Researcher: How does a nanobody hold a largely helical surface where acidic and basic side chains crowd around nonpolar ones? The target is a CAAX protease from Pseudonocardia.

Its sequence: MSNSPAGSASPLLIQQYLSPARLSTYVGACGGDLGTALGLYRWNASVSAAFWEVLGHGEVILRNAMHDQLTAHHQRRGLPGEWFDDPQGVFNNRTTDDVQTAKRRAGRGAPPGKVVAELSFGFWRYLLANRYSTTLWPAIRHAFPQLPRRGNTRPLLERPVNDLHLLRNRIAHHEPLIREPLHKRLASLEYVLDQIDPQVRVWALDDGGRLTTLLASRP

The starting nanobody: QVQLVESGGALVQPGGSLRLSCAASGRFDSISNARWYRQAPGKEREWVAYISASGFFTLYEDSVKGRFTISRDDARNTVYLQMNSLKPEDTAVYYCAAWIKIRGLYYKYWGQGTQVTVSS

Folding the sequences together gives this model.
């Protein structure tokens, strides 16, 4: 029978239920001290939750800004259906498959906005790829009026969006953020949203200082 | 009235260094993101560098990457461009542009420019 004090959990008991493998990165960062590692684990969970909120705002804003420009371009061209129906055959198989998956999730007869809401962050990041530089980027770039008007500007957006997609995936999979340049990732989100509209960026990142306070208070 | 004023432009030898300053004056809440542009004679204005409001994200046009550094000092309401290893091709009028928060809203301002000349 256990001799643990009534009503409290030991660090070893917590490690059992979180698993030694999951805690190993934190234990290593804390010189083998399990108690300190559990503190860092909690901090990582808090930072992940705070980042999830602002990344969520960023995803919705980015998605809608791109969707609006793709729609406007499609309508100006007089093309049938929606831009994601791809009547001109611009999409590769991956992009087509992603749209079909989104349509299934939205349900038969779903309005375009429901289909668009089912397209993942990775989908929108993929539309920024070099493969679409001559086909989709000419329309998509108008979602980012603060980008430079000349030069090869697509990579200036694609690179930070890719970094945010990778960060979003780490958070979604409960992966450690303790080795990520988190101040730089937050500033990358600021940059992406500033290319759309600085006033929208201010709204999206206004969390009462929660995220920056957490970043400054790492154990 | 809010103004951006660039300073620090000069005549310099190839390989030399200069630091440009872009100071914001007037009544405003804060400087958001800022950028440097340049315009060589007979050419269109081109983007040079970007800095986020926080200062943690910077970006550079390929031809200046590694030689130029953008920075900010919010206590002095000033954005800087440190230019090292200057080349004749860097000769231009340099402009700063910044979004400035005034009573909760954001407005884009341009400076009038400062001349940088790189010649032997």
């Amino acid at each position: 029978m256990s001799n643990s004090p009534a009503g409290s959990a030991s660090p070893l008991l917590i490690q059992q239920y979180l698993s030694p493998a999951r805690l190993s990165t934190y234990v290593g960062a804390c010189g083998g001290d399990l108690g300190t590692a559990l503190g860092l684990y909690r901090w990582n969970a808090s930072v992940s939750a705070a980042f999830w909120e602002v990344l969520g705002h960023g995803e919705v804003i980015l998605r809608n800004a791109m969707h609006d420009q793709l729609t406007a371009h499609h309508q100006r061209r007089g093309l049938p259906g929606e831009w994601f129906d791809d009547p001109q055959g611009v999409f590769n198989n991956r992009t087509t498959d992603d749209v079909q998956t989104a349509k299934r999730r939205a349900g038969r007869g779903a309005p375009p906005g429901k289909v668009v809401a089912e397209l993942s962050f990775g989908f929108w990041r993929y539309l920024l790829a070099n493969r679409y530089s001559t086909t989709l980027w000419p329309a998509i770039r108008h979602a980012f009026p603060q980008l430079p008007r000349r030069g090869n500007t697509r990579p200036l957006l694609e690179r930070p969006v890719n970094d945010l997609h990778l960060l979003r995936n780490r958070i979604a999979h409960h992966e450690p953020l303790i080795r990520e340049p988190l101040h730089k990732r937050l500033a990358s989100l600021e940059y992406v949203l500033d290319q759309i509209d600085p006033q929208v960026r201010v709204w999206a990142l206004d969390d009462g200082g929660r995220l920056t306070t957490l970043l400054a208070s790492r154990p | 009235q809010v103004q951006l004023v660039e300073s620090g432009g000069a005549l310099v030898q190839p390989g030399g260094s200069l630091r440009l300053s872009c100071a914001a004056s007037g009544r405003f809440d804060s400087i958001s993101n800022a950028r440097w542009y340049r315009q060589a004679p007979g050419k269109e204005r081109e983007w040079v560098a970007y800095i986020s409001a926080s200062g943690f994200f910077t970006l550079y046009e390929d031809s200046v990457k590694g030689r130029f550094t953008i920075s900010r000092d919010d206590a002095r309401n000033t954005v800087y461009l440190q230019m090292n290893s200057l080349k004749p091709e860097d000769t231009a009028v340099y402009y700063c542009a910044a979004w400035i928060k005034i009573r909760g809203l954001y407005y884009k301002y341009w400076g009038q420019g400062t001349q940088v000349t790189v010649s032997s």

Modeller: It has to cover the greasy patches while giving nearby polar groups partners. All structures and outcomes here come from computation, not measurement. Numbering runs sequentially along each chain, without an antibody scheme.

Researcher: In the first round, is binding worse or better with A53→S?

Modeller: Far better, by prediction. This CDR2 residue already hydrogen-bonds to target E190 through its backbone, and serine adds a hydroxyl that bonds to the same glutamate. Binder F57 also gains contact with target K184. This becomes the working design.

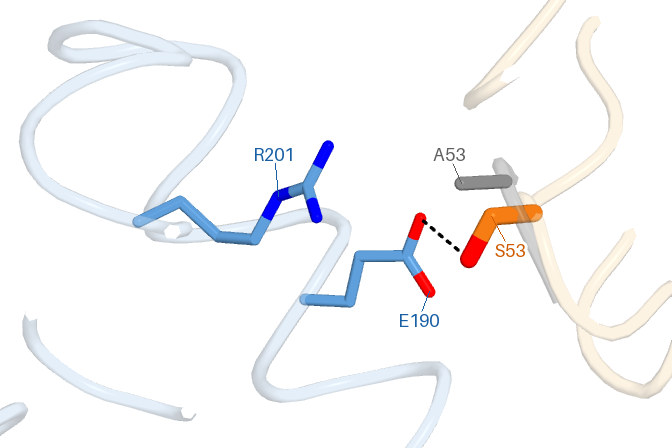
A53→S near target E190 and R201, with the old side chain gray, the new one orange and target residues blue. Here and below, any dashes link polar atoms that lie close in one sampled model; the description keeps to bonds found in a majority of the models.

Researcher: How should Y50→N/Y106→F rank against the working design?

Modeller: Below it in predicted binding. Binder Y50 rests against target Y191, and binder Y106 against target Q199 and V202. The variant docks differently, with N50 bonding to target Q75 and F106 lying on target P80 and G81. Neither replacement can be blamed alone, and neither is kept.

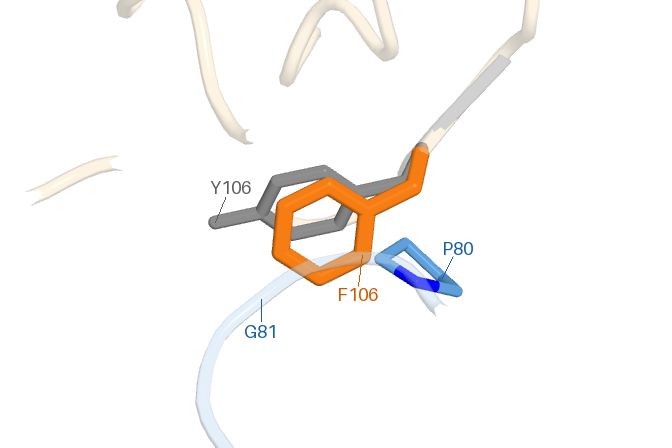
Y106→F near target P80 and G81, with the old binder laid onto the new pose.

Researcher: Would S53→A/F56→D lose grip on the target?

Modeller: Yes, its grip is expected to loosen. The hydroxyl bond to target E190 disappears, although binder S54 picks up bonds there. At binder position 56, a ring lying against target H183 gives way to an aspartate that only grazes H183 and nearby A187. Either loss could matter, and the working design stands.

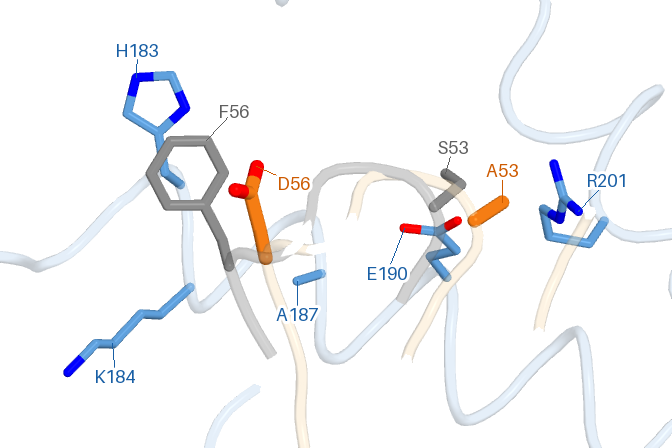
S53→A/F56→D with target H183, K184, A187, E190 and R201.

Researcher: Is binding worse or better with F56→V alone?

Modeller: Far worse, as modelled. Valine touches target K184 and A187 as well as H183, while binder F57 loses K184. Touching more residues need not mean fitting better: a flat ring may suit the histidine in a way a branched side chain cannot. F56 stays.

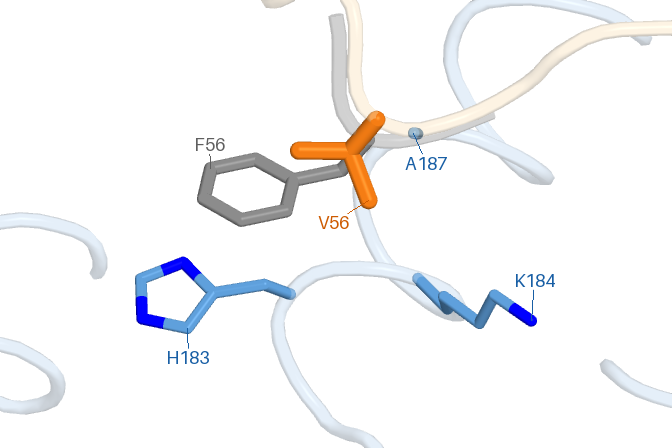
F56→V beside target H183, K184 and A187.

Researcher: Where does N33→L/L105→R rank?

Modeller: Far below the working design in predicted binding, so it is dropped. Leucine cannot make the hydrogen bond from N33, in CDR1, to target D194, while L105, in CDR3, only brushes target Q199. The variant has no reliable placement, so the lost bond is just a possible cause.

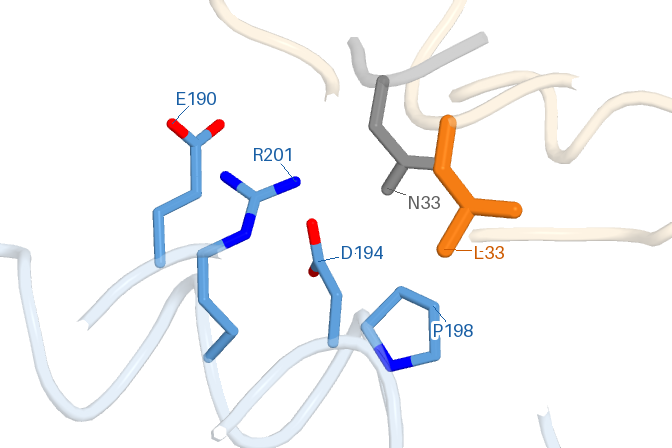
N33→L with target E190, D194, P198 and R201.

Researcher: Would N33→S/K101→R loosen the grip?

Modeller: No, the computed grip tightens, and both replacements join the working design. Serine keeps the bond to target D194, and binder position 101 has no lasting contact before or after. Binder R35 even loses its contacts with target Q146, so the interface doesn't explain the gain or show which replacement supplies it.

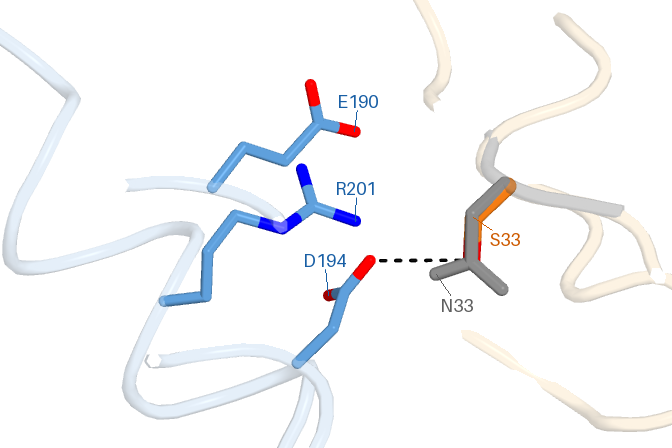
N33→S near target E190, D194 and R201.

Researcher: Does F56→Q make binding worse or better?

Modeller: Much worse, in the prediction. Glutamine still lies against target H183, and binder Y106 gains contact with target P198. As with valine, reaching the histidine seems insufficient, which suggests that the aromatic face matters. F56 is retained.

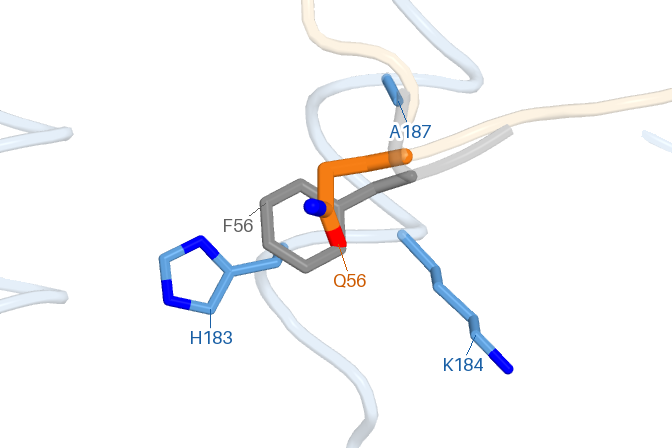
F56→Q beside target H183, K184 and A187.

Researcher: How does W99→F/L105→D compare with the working design?

Modeller: Its predicted binding falls below, and both CDR3 replacements are discarded. Phenylalanine keeps tryptophan's contact with target P198 and adds target Q146, while aspartate skims target Q199 just as leucine does. The smaller ring or the new charge might be responsible, but the contacts don't settle it.

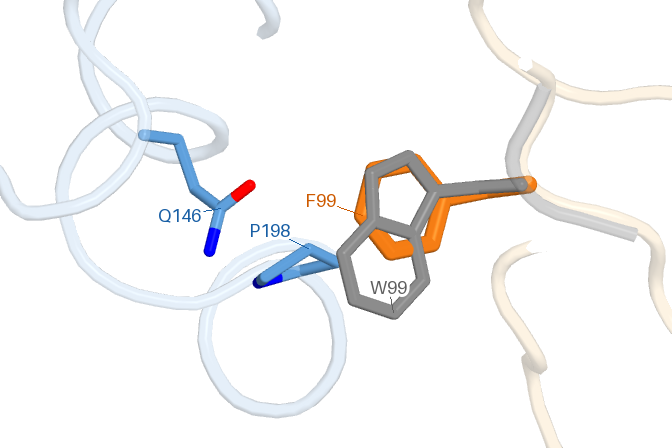
W99→F with target Q146 and P198.

Researcher: If S53→N were made, would it lose grip?

Modeller: Yes, a large loss is predicted, so serine stays. Asparagine bonds to target E190 through its side chain, but the backbone bond goes. Binder F57 loses target K184, and binder Y106 its backbone bond to target Q199. Binder S54 gains bonds to E190, and binder R35 a salt bridge to target D194, apparently without compensating. The larger side chain may shift how the loop sits.

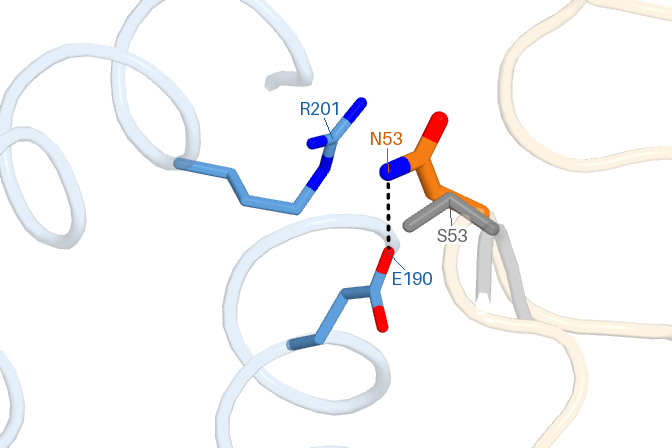
S53→N near target E190 and R201.

Researcher: Is binding worse or better with I102→V/K108→D?

Modeller: Better, as computed, and both are carried forward. In CDR3, position 102 has no stable target contact either way, and position 108 gives up a faint touch on target Q146. Binder S52 now meets target A187, while binder R35 loses its bond to target Q195. The effect may be indirect, since these contacts offer no clear cause.

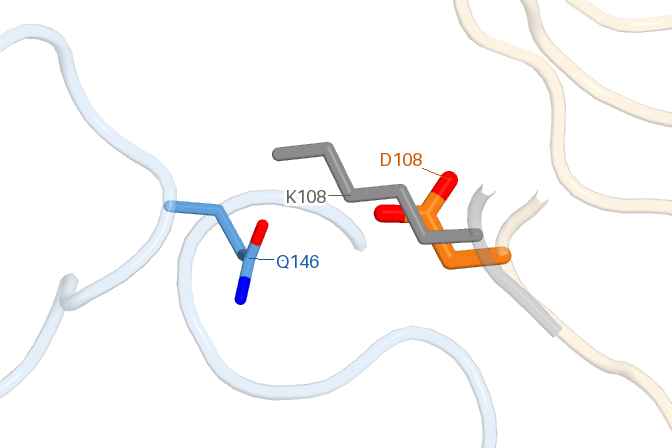
K108→D near target Q146.

Researcher: Where should S33→V/Y106→F be placed?

Modeller: Below the working design for predicted binding, so neither is adopted. Valine sits against target E190 and D194 but cannot make serine's hydrogen bond to D194. Phenylalanine keeps target V202, though the backbone bond to target Q199 is lost. Both positions give up polar contacts, and their effects can't be separated.

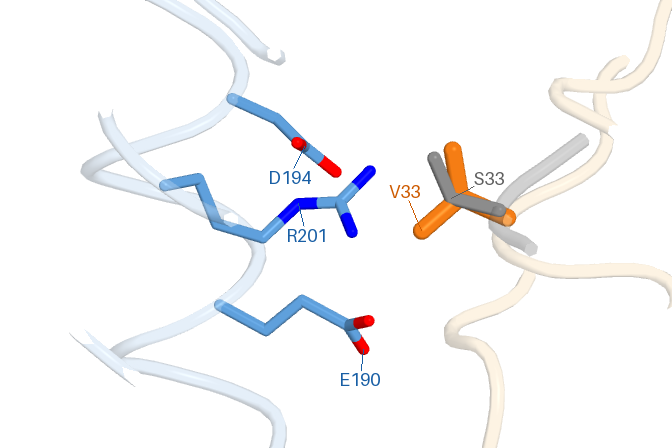
S33→V with target E190, D194 and R201.

Researcher: Would S53→A/V102→I weaken the hold?

Modeller: Yes, the modelled hold weakens sharply, and the working design is unchanged. Alanine keeps only the backbone bond to target E190, and binder S52 leaves target A187. Binder position 102 still makes no firm contact. The first round points to the missing hydroxyl, though isoleucine may contribute.

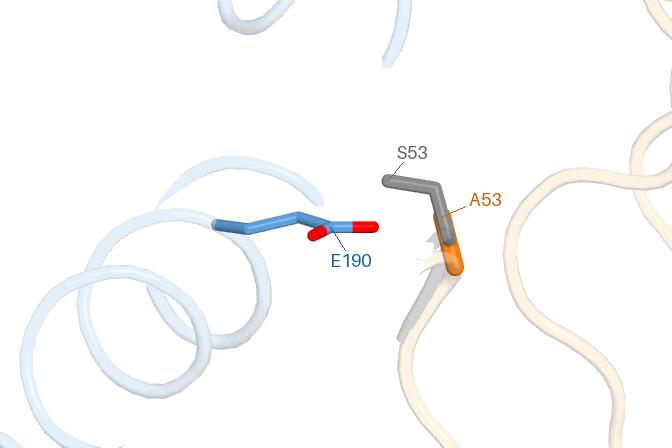
S53→A beside target E190.

Researcher: Is binding worse or better with Y50→S/F57→Y?

Modeller: Predicted binding is far worse, and the pair is rejected. In CDR2, Y50 lies on target Y191 and bonds to target D194, while F57 nestles among target P160, K184, A187, S188 and Y191. Serine removes a ring, and tyrosine adds a hydroxyl where room may be scarce. With no dependable pose for the variant, both explanations remain guesses.

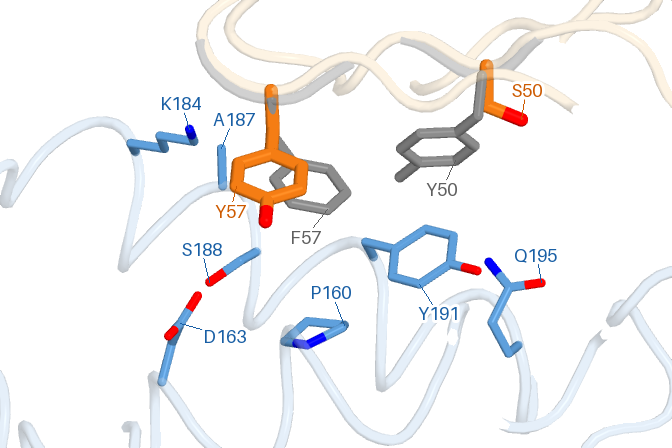
Y50→S/F57→Y laid onto the earlier design's pose, with target residues including P160, A187, S188 and Y191.

Researcher: How does F57→N rank on its own?

Modeller: Far below the working design in computed binding, so F57 stays. No convincing docked arrangement emerges. A small polar amide probably cannot replace the ring covering the patch around target P160, A187 and Y191.

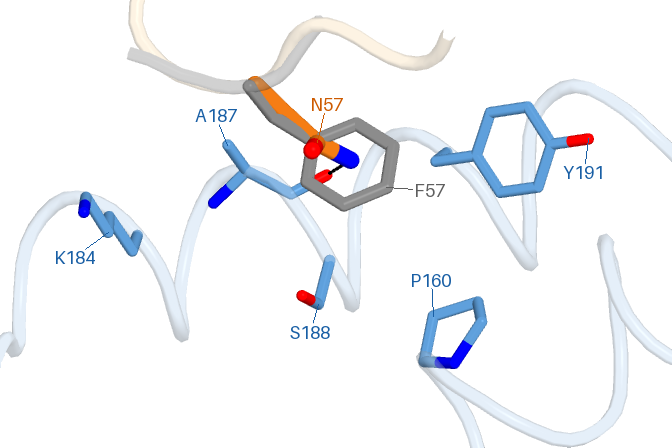
F57→N with target P160, K184, A187, S188 and Y191.

Researcher: Would Y50→D/S53→N lose grip?

Modeller: Yes, its grip is predicted to loosen greatly, and it is set aside. Its position on the target is uncertain. Aspartate removes the ring from target Y191 and would put negative charge near target D194, while asparagine at binder position 53, beside target E190, already fares poorly alone.

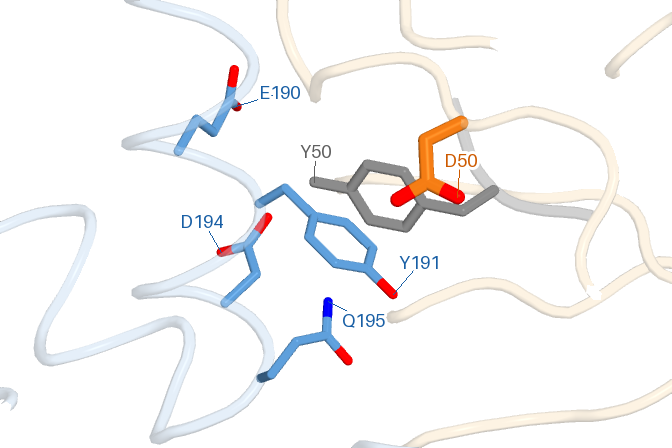
Y50→D with target E190, Y191, D194 and Q195.

Researcher: Which design comes out best overall?

Modeller: The one carrying N33→S/A53→S/K101→R/I102→V/K108→D. It is predicted to bind far better than the start, with a confidently modelled interface.

Its sequence: QVQLVESGGALVQPGGSLRLSCAASGRFDSISSARWYRQAPGKEREWVAYISSSGFFTLYEDSVKGRFTISRDDARNTVYLQMNSLKPEDTAVYYCAAWIRVRGLYYDYWGQGTQVTVSS

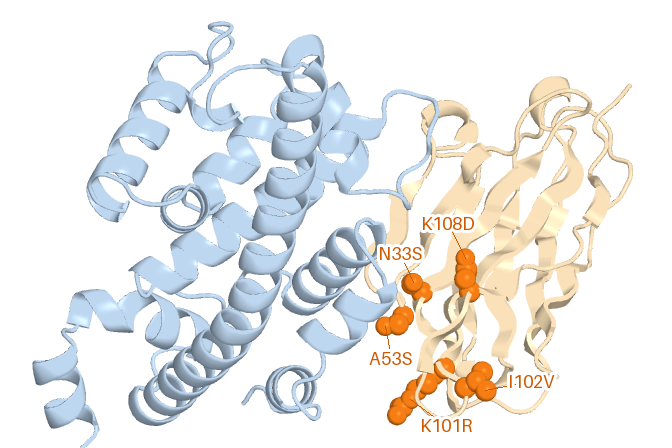
The whole final complex, with the target pale blue, the binder pale orange and side chains that differ from the start as orange spheres.

Researcher: What does this target want from a binder?

Modeller: The predictions favor an aromatic CDR2: F57 on the patch around target A187 and Y191, F56 against target H183, and probably Y50 against target Y191 and D194, though it is never changed alone. Beside these they favor small hydrogen-bond donors facing the acids, most clearly serine at binder position 53 for target E190, and more tentatively serine at 33 for target D194. Binder W47 and L59 cover target L156, while binder W99 and Y106 cover target P198 and V202, although no round isolates their roles.

The predictions argue against replacing the CDR2 rings with smaller or polar side chains, and against alanine or asparagine at binder position 53. On the weaker evidence of paired replacements, they also disfavor a nonpolar residue at binder position 33 or an acid at 50, both near target D194.